The binder covered a patch of short strands and adjoining loops on a bacterial MOSC domain-containing protein, a surface that mixed small polar and hydrophobic side chains with exposed backbone and two glutamates.

Target sequence: MSGTITNIFIKSAVGGAMQPVNLAQALANKGLEGDANIGKRRRQVLLIEHETITEWGLAPGTVRENVTVRNLALAGLPEGTRLQVGSAVLEVTGDCAPCEFMDQLAAGLRAKSAGRRGTLCRVVTGGTFAIGELVGLAASVAAAG

Starting antibody Fv: VH: QVQLQESGPGLVKPSETLSLTCTVSGFSVSSYNLHWVRQAPGKGLEWLGVILRSGVTHYNTPFTSRLTISVDTSKNQFSLKLSSVTAADTAVYYCARSVNFALDHWGQGTLVTVSS VL: EIVLTQSPDFQSVTPKEKVTITCRASQSILSRLHWYQQKPDQSPKLLIKHASTLESGIPSRFSGSGSGTDFTLTINSLEAEDAATYYCQQFGNLPLTFGQGTKLEIK

Predicted complex (target, then binder):
């Protein structure tokens, strides 16, 4: 099962606005080039389902995600799960915990979004990806090869 | 051996549709992002667009209303259609594949002349 | 759209010389630039990826550097076969764009 990238966002500064882009570069063990979270250990790239954003009545980017994906369930994926994102390989490091920012977006959303506020990843293999590229569980590339 | 080869009519009349096919070997068209690039005589390279492995296309801004890129996986081919051509569309047309948006293999190019 | 401006447009060069070609982007593209060589009547050939990574099979006399808006292709000891037109290409954002080209000729 594969989803597709619907939106890509770069946070140019801590606490700054998310900047929409249609192409991004993942850097192994660092994150997205130009993103304020570059160099974090576990919080390098934040993914969320487009369907979840729509359910909450929000526009893509509003929850400050880096990559919005449709047609792929991300919530609940175990830590260590590998995702192919265009040419890049990401690894799930955990759920993004909601905080009071979510209630600022909509009353009660902090509680409603628990476990569904996004999927944190680190970059295992760098690569470039664009809006419209495939996202899916990385087939065990070595095992499939 | 990775190879790409353009084919199609070398002469197209103004207002008609330019149609080219890229036949590939040594890889599957479903496994790479695939591009068209053109070069007018004596001029530089102009990126026309890409079809991603997903089937999603991105076209350069001047061509969004006239350009269609498509894939035929059964024939291992991808194609370009450019509608409503003028003399300004006379160029050598290249197909190419990419990794990380680096065009690492190109066809030999085919000249298309738009003339009455 | 991101515009790439190369310098010089044309250069007459002597074998064994060090040659430098520049590419300037209209906005920061970080390191998201590739370089191509096109010999007369041939298709472009990928030389350098991501500003500085040499493509497999390309001679080590070629190197690339730069980031942000300013990029350089260097040929450390020019060979006669290096007479060609050189293009930079950005992948900082779509649409992809090329520089206008730099033509090198042997004196």
């Amino acid at each position: 099962m594969s989803g597709t990238i619907t939106n890509i966002f770069i946070k140019s500064a801590v606490g700054g606005a998310m900047q929409p882009v249609n192409l991004a570069q993942a850097l192994a063990n660092k994150g997205l080039e130009g993103d304020a979270n570059i160099g974090k250990r576990r919080r390098q790239v934040l993914l969320i389902e487009h369907e979840t954003i729509t359910e909450w009545g929000l526009a893509p980017g509003t929850v400050r995600e880096n990559v919005t994906v449709r047609n792929l369930a991300l919530a609940g994926l175990p830590e260590g799960t590998r995702l192919q994102v265009g040419s890049a390989v990401l690894e799930v490091t955990g759920d993004c915990a909601p905080c009071e920012f979510m209630d600022q977006l909509a009353a009660g959303l902090r509680a409603k979004s628990a476990g569904r506020r996004g999927t944190l990843c680190r970059v295992v293999t760098g690569g470039t990806f664009a809006i419209g590229e495939l996202v899916g569980l990385a087939a065990s590339v070595a095992a499939a090869g | 051996q990775v190879q790409l080869q353009e084919s199609g009519p070398g002469l197209v009349k103004p207002s008609e549709t330019l149609s080219l096919t890229c036949t590939v070997s040594g890889f599957s068209v479903s496994s790479y992002n695939l591009h068209w690039v053109r070069q007018a005589p004596g001029k530089g390279l102009e990126w026309l667009g890409v079809i991603l492995r997903s089937g999603v296309t991105h076209y350069n801004t001047p061509f969004t209303s006239r350009l269609t890129i498509s894939v035929d996986t059964s024939k291992n081919q991808f194609s370009l259609k450019l509608s409503s051509v003028t003399a300004a569309d006379t160029a050598v047309y290249y197909c190419a594949r990419s990794v990380n948006f680096a065009l690492d293999h190109w066809g030999q190019g085919t000249l298309v002349t738009v003339s009455s | 759209e991101i515009v790439l401006t190369q310098s010089p447009d044309f250069q007459s060069v002597t074998p064994k010389e060090k040659v430098t070609i520049t590419c300037r982007a209209s906005q920061s593209i970080l390191s998201r630039l590739h370089w191509y060589q096109q010999k007369p009547d041939q298709s472009p050939k990928l030389l350098i990826k991501h500003a500085s990574t040499l493509e497999s099979g390309i001679p080590s006399r070629f190197s690339g550097s730069g980031s942000g808006t300013d990029f350089t292709l260097t040929i450390n000891s020019l060979e006669a076969e290096d007479a060609a037109t050189y293009y930079c290409q950005q992948f900082g954002n779509l649409p992809l764009t090329f520089g206008q080209g730099t033509k090198l000729e042997i004196k």

Numbering runs sequentially along each chain. Binder residues carry a VH or VL label, and all others belong to the target. Every structure here was modelled, and every effect on binding was a computational judgment of the predicted interface, with nothing measured.

At the start, the VH loops lay mainly along target residues T128 to L134, while the VL loops reached N22, L23, Q25, E33 and T128.

## Trial 1: VH 100 and VL 94

VH N100→D in CDR-H3, together with VL L94→F in CDR-L3, gave a predicted gain. The aspartate added a negative charge while keeping the asparagine's hydrogen bonds to S87 and the T128 backbone. The larger phenylalanine left N22 but stayed against L23 and reached A130, both hydrophobic partners. Nearby, VL S31 gained hydrogen bonds to E33. Either mutation could have been responsible, and both were carried forward.

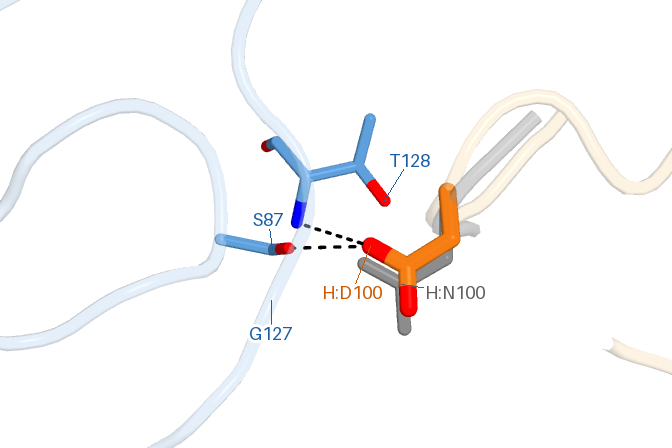
VH N100→D, with the old side chain in gray, the new one in orange and target residues S87, G127 and T128 in blue. Throughout, dashed lines are the polar contacts of just the one model drawn; the text follows the consensus of the predictions, so the two can differ.

## Trial 2: VL 91 and VL 92

The CDR-L3 pair VL F91→Y and VL G92→K was favored over the best design so far. Tyrosine preserved the ring's contact with T128 and added packing and a hydrogen bond with Q25. Lysine, like the glycine before it, only grazed L23. The tyrosine therefore seemed the likelier contributor, though it was not tested alone. Both mutations were kept.

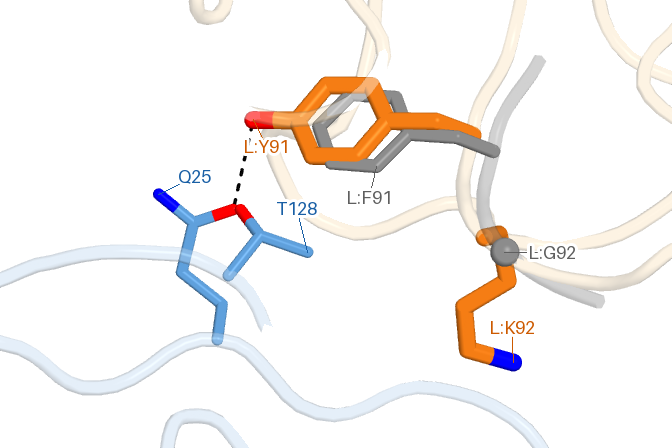
VL F91→Y and VL G92→K beside target Q25 and T128.

## Trial 3: VH 33

With VH N33→R in CDR-H1, predicted binding was stronger. Asparagine had hydrogen-bonded to E133. The longer, positively charged arginine formed a salt bridge with that glutamate and also hydrogen-bonded to the side chain and backbone of T128. As the only mutation, it earned the credit, probably through this combination of charge and reach, and it joined the best design so far.

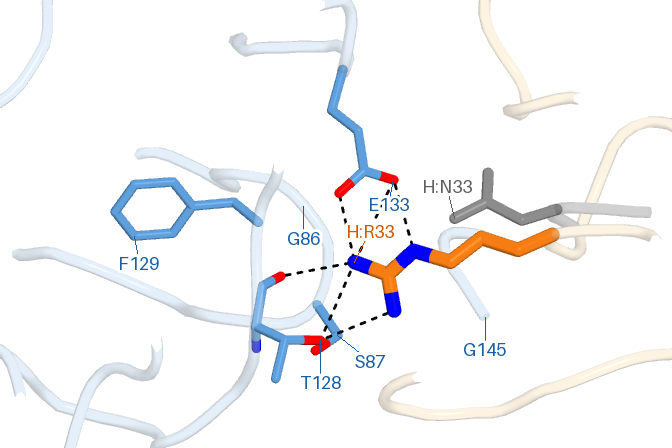
VH N33→R among target S87, T128, F129 and E133.

## Trial 4: VL 91 and VL 94

Combining VL Y91→Q with VL F94→Y gave a predicted loss. Glutamine still hydrogen-bonded to Q25 but lacked the ring's packing against Q25 and T128. The new tyrosine lost contact with A130 and the backbone hydrogen bond to N22. Poorer packing by CDR-L3 was a plausible cause, and neither mutation was kept.

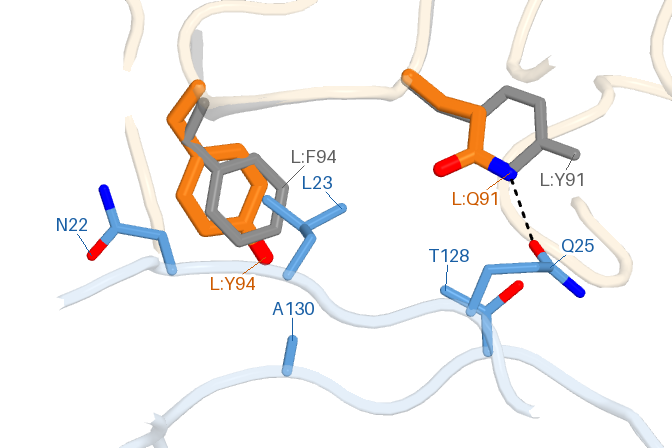
VL Y91→Q and VL F94→Y with target N22, L23, Q25, T128 and A130.

## Trial 5: VH 33 and VH 52

VH R33→H, paired with VH L52→N in CDR-H2, was predicted to impair binding severely. Histidine, shorter and mostly neutral, rested against E133 without the salt bridge or the bonds to T128. The polar asparagine hardly met G132 and E133, where leucine had fitted closely. A new salt bridge from VH R53 to E133 apparently could not compensate, and the pair was dropped.

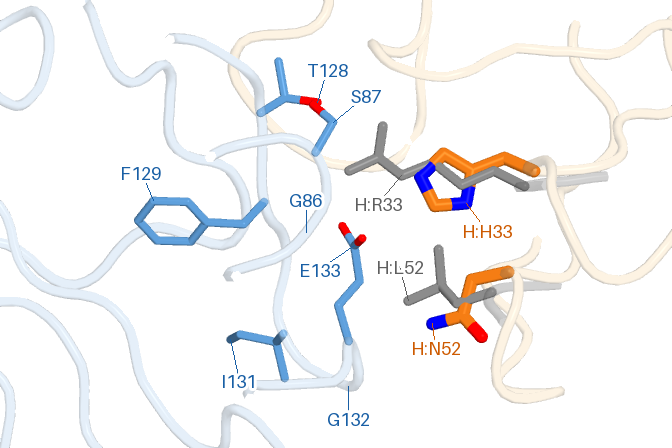
VH R33→H and VH L52→N near target T128, G132 and E133.

## Trial 6: VH 52 and VH 100

VH L52→E with VH D100→G was strongly disfavored by the calculation. Glutamate still lay against G132, but it placed a negative charge close to E133, where repulsion would be expected. Glycine, having no side chain, gave up the aspartate's hydrogen bonds to S87 and T128. Either defect could have been costly, and both mutations were discarded.

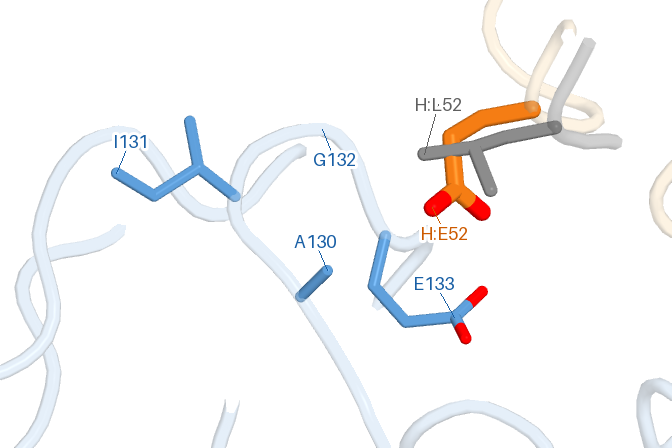
VH L52→E alongside target A130, I131, G132 and E133.

## Trial 7: VL 94

VL F94→M left predicted binding about the same. The flexible methionine retained the packing and backbone hydrogen bond with N22 but lost the contacts with L23 and A130. Those contacts may have been dispensable, or offset by new ones from VH R33 to G145 and VL H50 to Q25. The best design so far kept its phenylalanine.

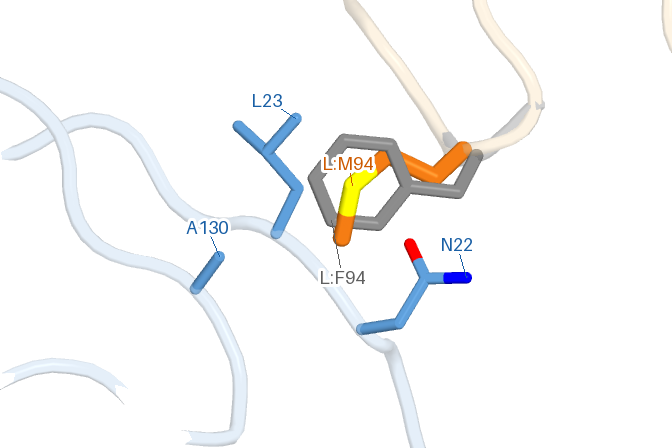
VL F94→M next to target N22, L23 and A130.

## Trial 8: VH 33 and VL 93

After VH R33→I and the CDR-L3 mutation VL N93→Q, predicted binding was weaker. Isoleucine's nonpolar side chain could supply neither the salt bridge to E133 nor the hydrogen bonds to T128. VL 93 stayed at the fringe of the interface with either amide, so removing the arginine was the more likely cause. Neither mutation was retained.

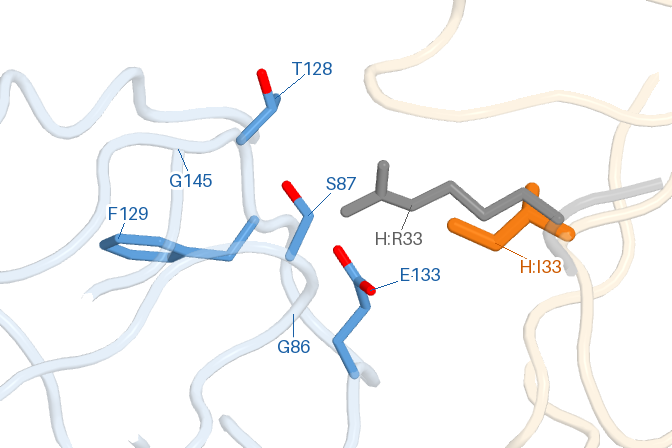
VH R33→I with target S87, T128, F129 and E133.

## Trial 9: VL 32 and VL 91

The calculation was given VL R32→Y in CDR-L1 along with VL Y91→Q, and it disfavored the pair. Arginine had made a salt bridge with E33 and hydrogen bonds to the backbones of L23 and E33, whereas tyrosine merely leaned on Q25 and E33. The glutamine found hydrogen bonds to Q25 and T128. The lost charge pairing may have mattered, but the same glutamine had featured in trial 4's predicted loss, so blame remained uncertain. Both were set aside.

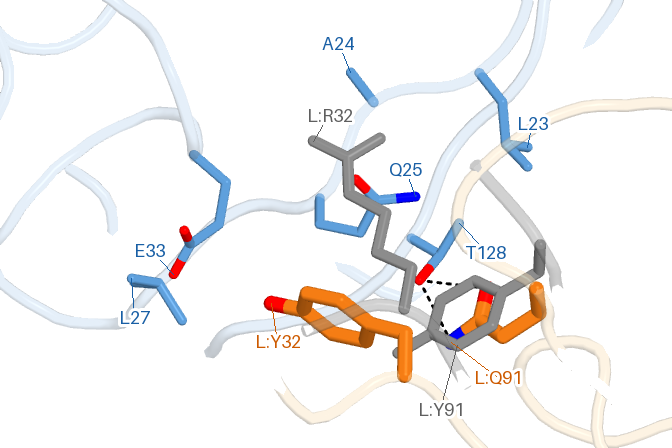
VL R32→Y and VL Y91→Q facing target L23, Q25, E33 and T128.

## Trial 10: VH 33 and VH 100

VH R33→N plus VH D100→H produced a large predicted loss. Asparagine scarcely reached E133 and made no bonds to T128. Histidine kept a hydrogen bond to S87 and sat against G127 and T128, but it too lacked hydrogen bonds to T128. Dismantling this polar network probably explained the result, and the pair was not adopted.

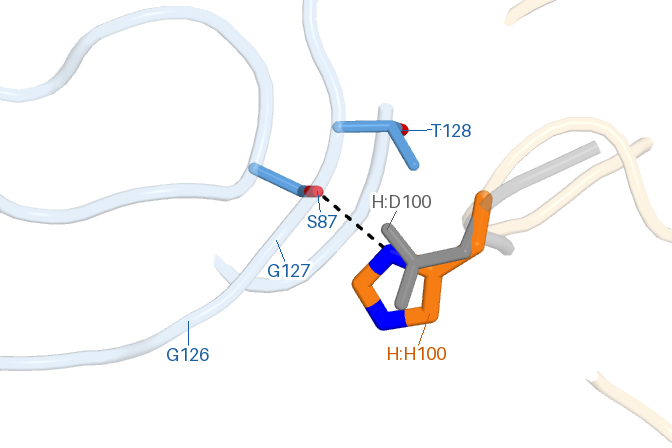
VH D100→H beside target S87, G127 and T128.

## Trial 11: VH 52 and VL 93

Together, VH L52→H and VL N93→E were predicted to impair binding. Histidine touched E133 but no longer covered G132, and VH H58 lost its hold on I131. The glutamate remained peripheral, near N22 and L23. This suggested a poorer fit of CDR-H2, although an effect of the added charge could not be excluded. The best design so far was unchanged.

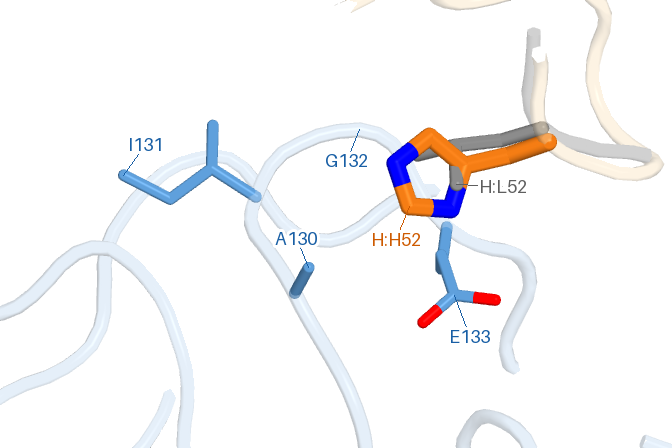
VH L52→H near target I131, G132 and E133.

## Trial 12: VH 53

The single mutation VH R53→W in CDR-H2 made predicted binding weaker. Arginine had only skimmed L134 and the target's C-terminal residues, while tryptophan settled against G86 and L134. However, VH L52 lost its packing with G132, as did VL Y91 with T128. The bulky ring may have gained local contact by shifting the wider interface, and it was not kept.

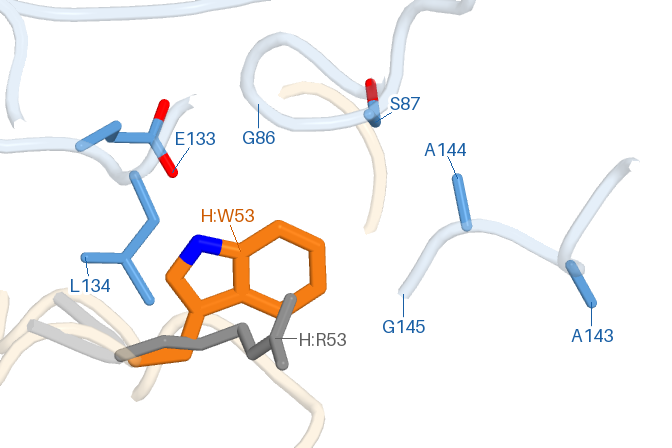
VH R53→W among target G86, L134, A143 and A144.

## Trial 13: VH 33 and VH 100

VH R33→N and VH D100→N, restoring both starting residues, made predicted binding much weaker. VH N33 offered E133 a hydrogen bond in place of the salt bridge. VH N100 still bonded to S87 and the T128 backbone, but neither asparagine hydrogen-bonded to the T128 side chain. The size of the loss, set beside trial 3, hinted that the aspartate mattered too. Both charged residues stayed.

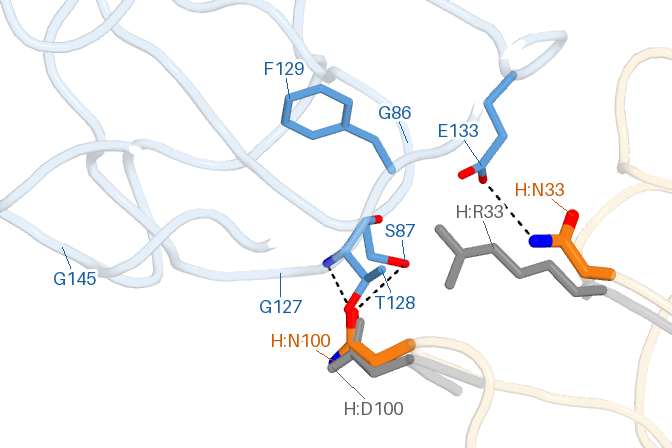
VH R33→N and VH D100→N with target S87, T128 and E133.

## Trial 14: VH 31 and VH 58

VH S31→G in CDR-H1 and VH H58→F in CDR-H2 brought a predicted loss. Glycine removed only a glancing contact with A144, though it could also have loosened the loop. Phenylalanine, lacking histidine's ring nitrogens, lost the hydrogen bond to the I131 backbone and most of the packing there. That seemed the likelier explanation, and neither mutation was carried forward.

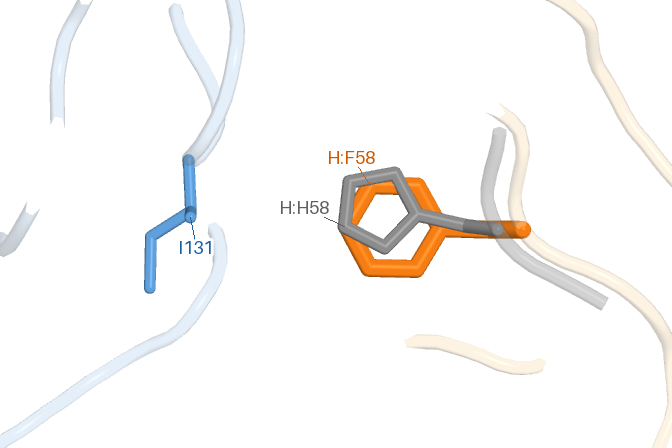
VH H58→F next to target I131.

## The resulting design

The best design overall came from trial 3. It carried VH N33→R, VH N100→D, VL F91→Y, VL G92→K and VL L94→F, and its predicted binding was much stronger than at the start, with a confidently modelled interface.

Final sequences: VH: QVQLQESGPGLVKPSETLSLTCTVSGFSVSSYRLHWVRQAPGKGLEWLGVILRSGVTHYNTPFTSRLTISVDTSKNQFSLKLSSVTAADTAVYYCARSVDFALDHWGQGTLVTVSS VL: EIVLTQSPDFQSVTPKEKVTITCRASQSILSRLHWYQQKPDQSPKLLIKHASTLESGIPSRFSGSGSGTDFTLTINSLEAEDAATYYCQQYKNFPLTFGQGTKLEIK

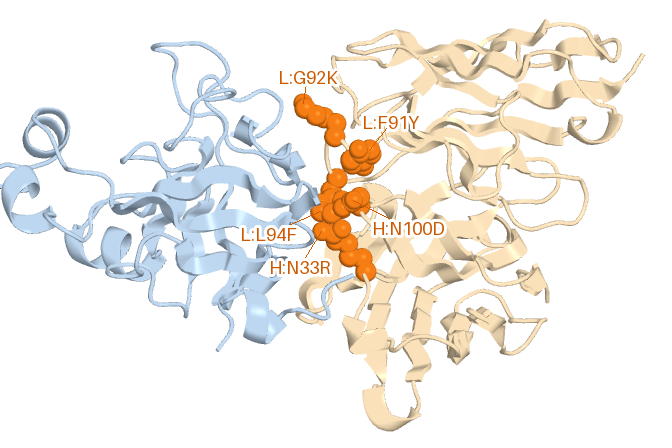
The whole final complex, with the target in pale blue, the binder in pale orange and side chains that differ from the start as orange spheres.

The predictions favored a polar network around target S87, T128 and E133. The clearest evidence was for a long, positive side chain at VH 33, where arginine spanned T128 and E133, probably helped by aspartate at VH 100. Paired mutations also pointed, less certainly, to leucine at VH 52 against G132, a hydrogen-bonding histidine at VH 58 for I131, arginine at VL 32 opposite E33, and tyrosine at VL 91 against Q25 and T128. VL 94 accepted either hydrophobic phenylalanine or methionine.

The calculation disfavored designs that removed either salt-bridging arginine, put a polar or acidic residue at VH 52 beside E133, replaced the VL 91 ring with glutamine, or placed a bulky tryptophan at VH 53.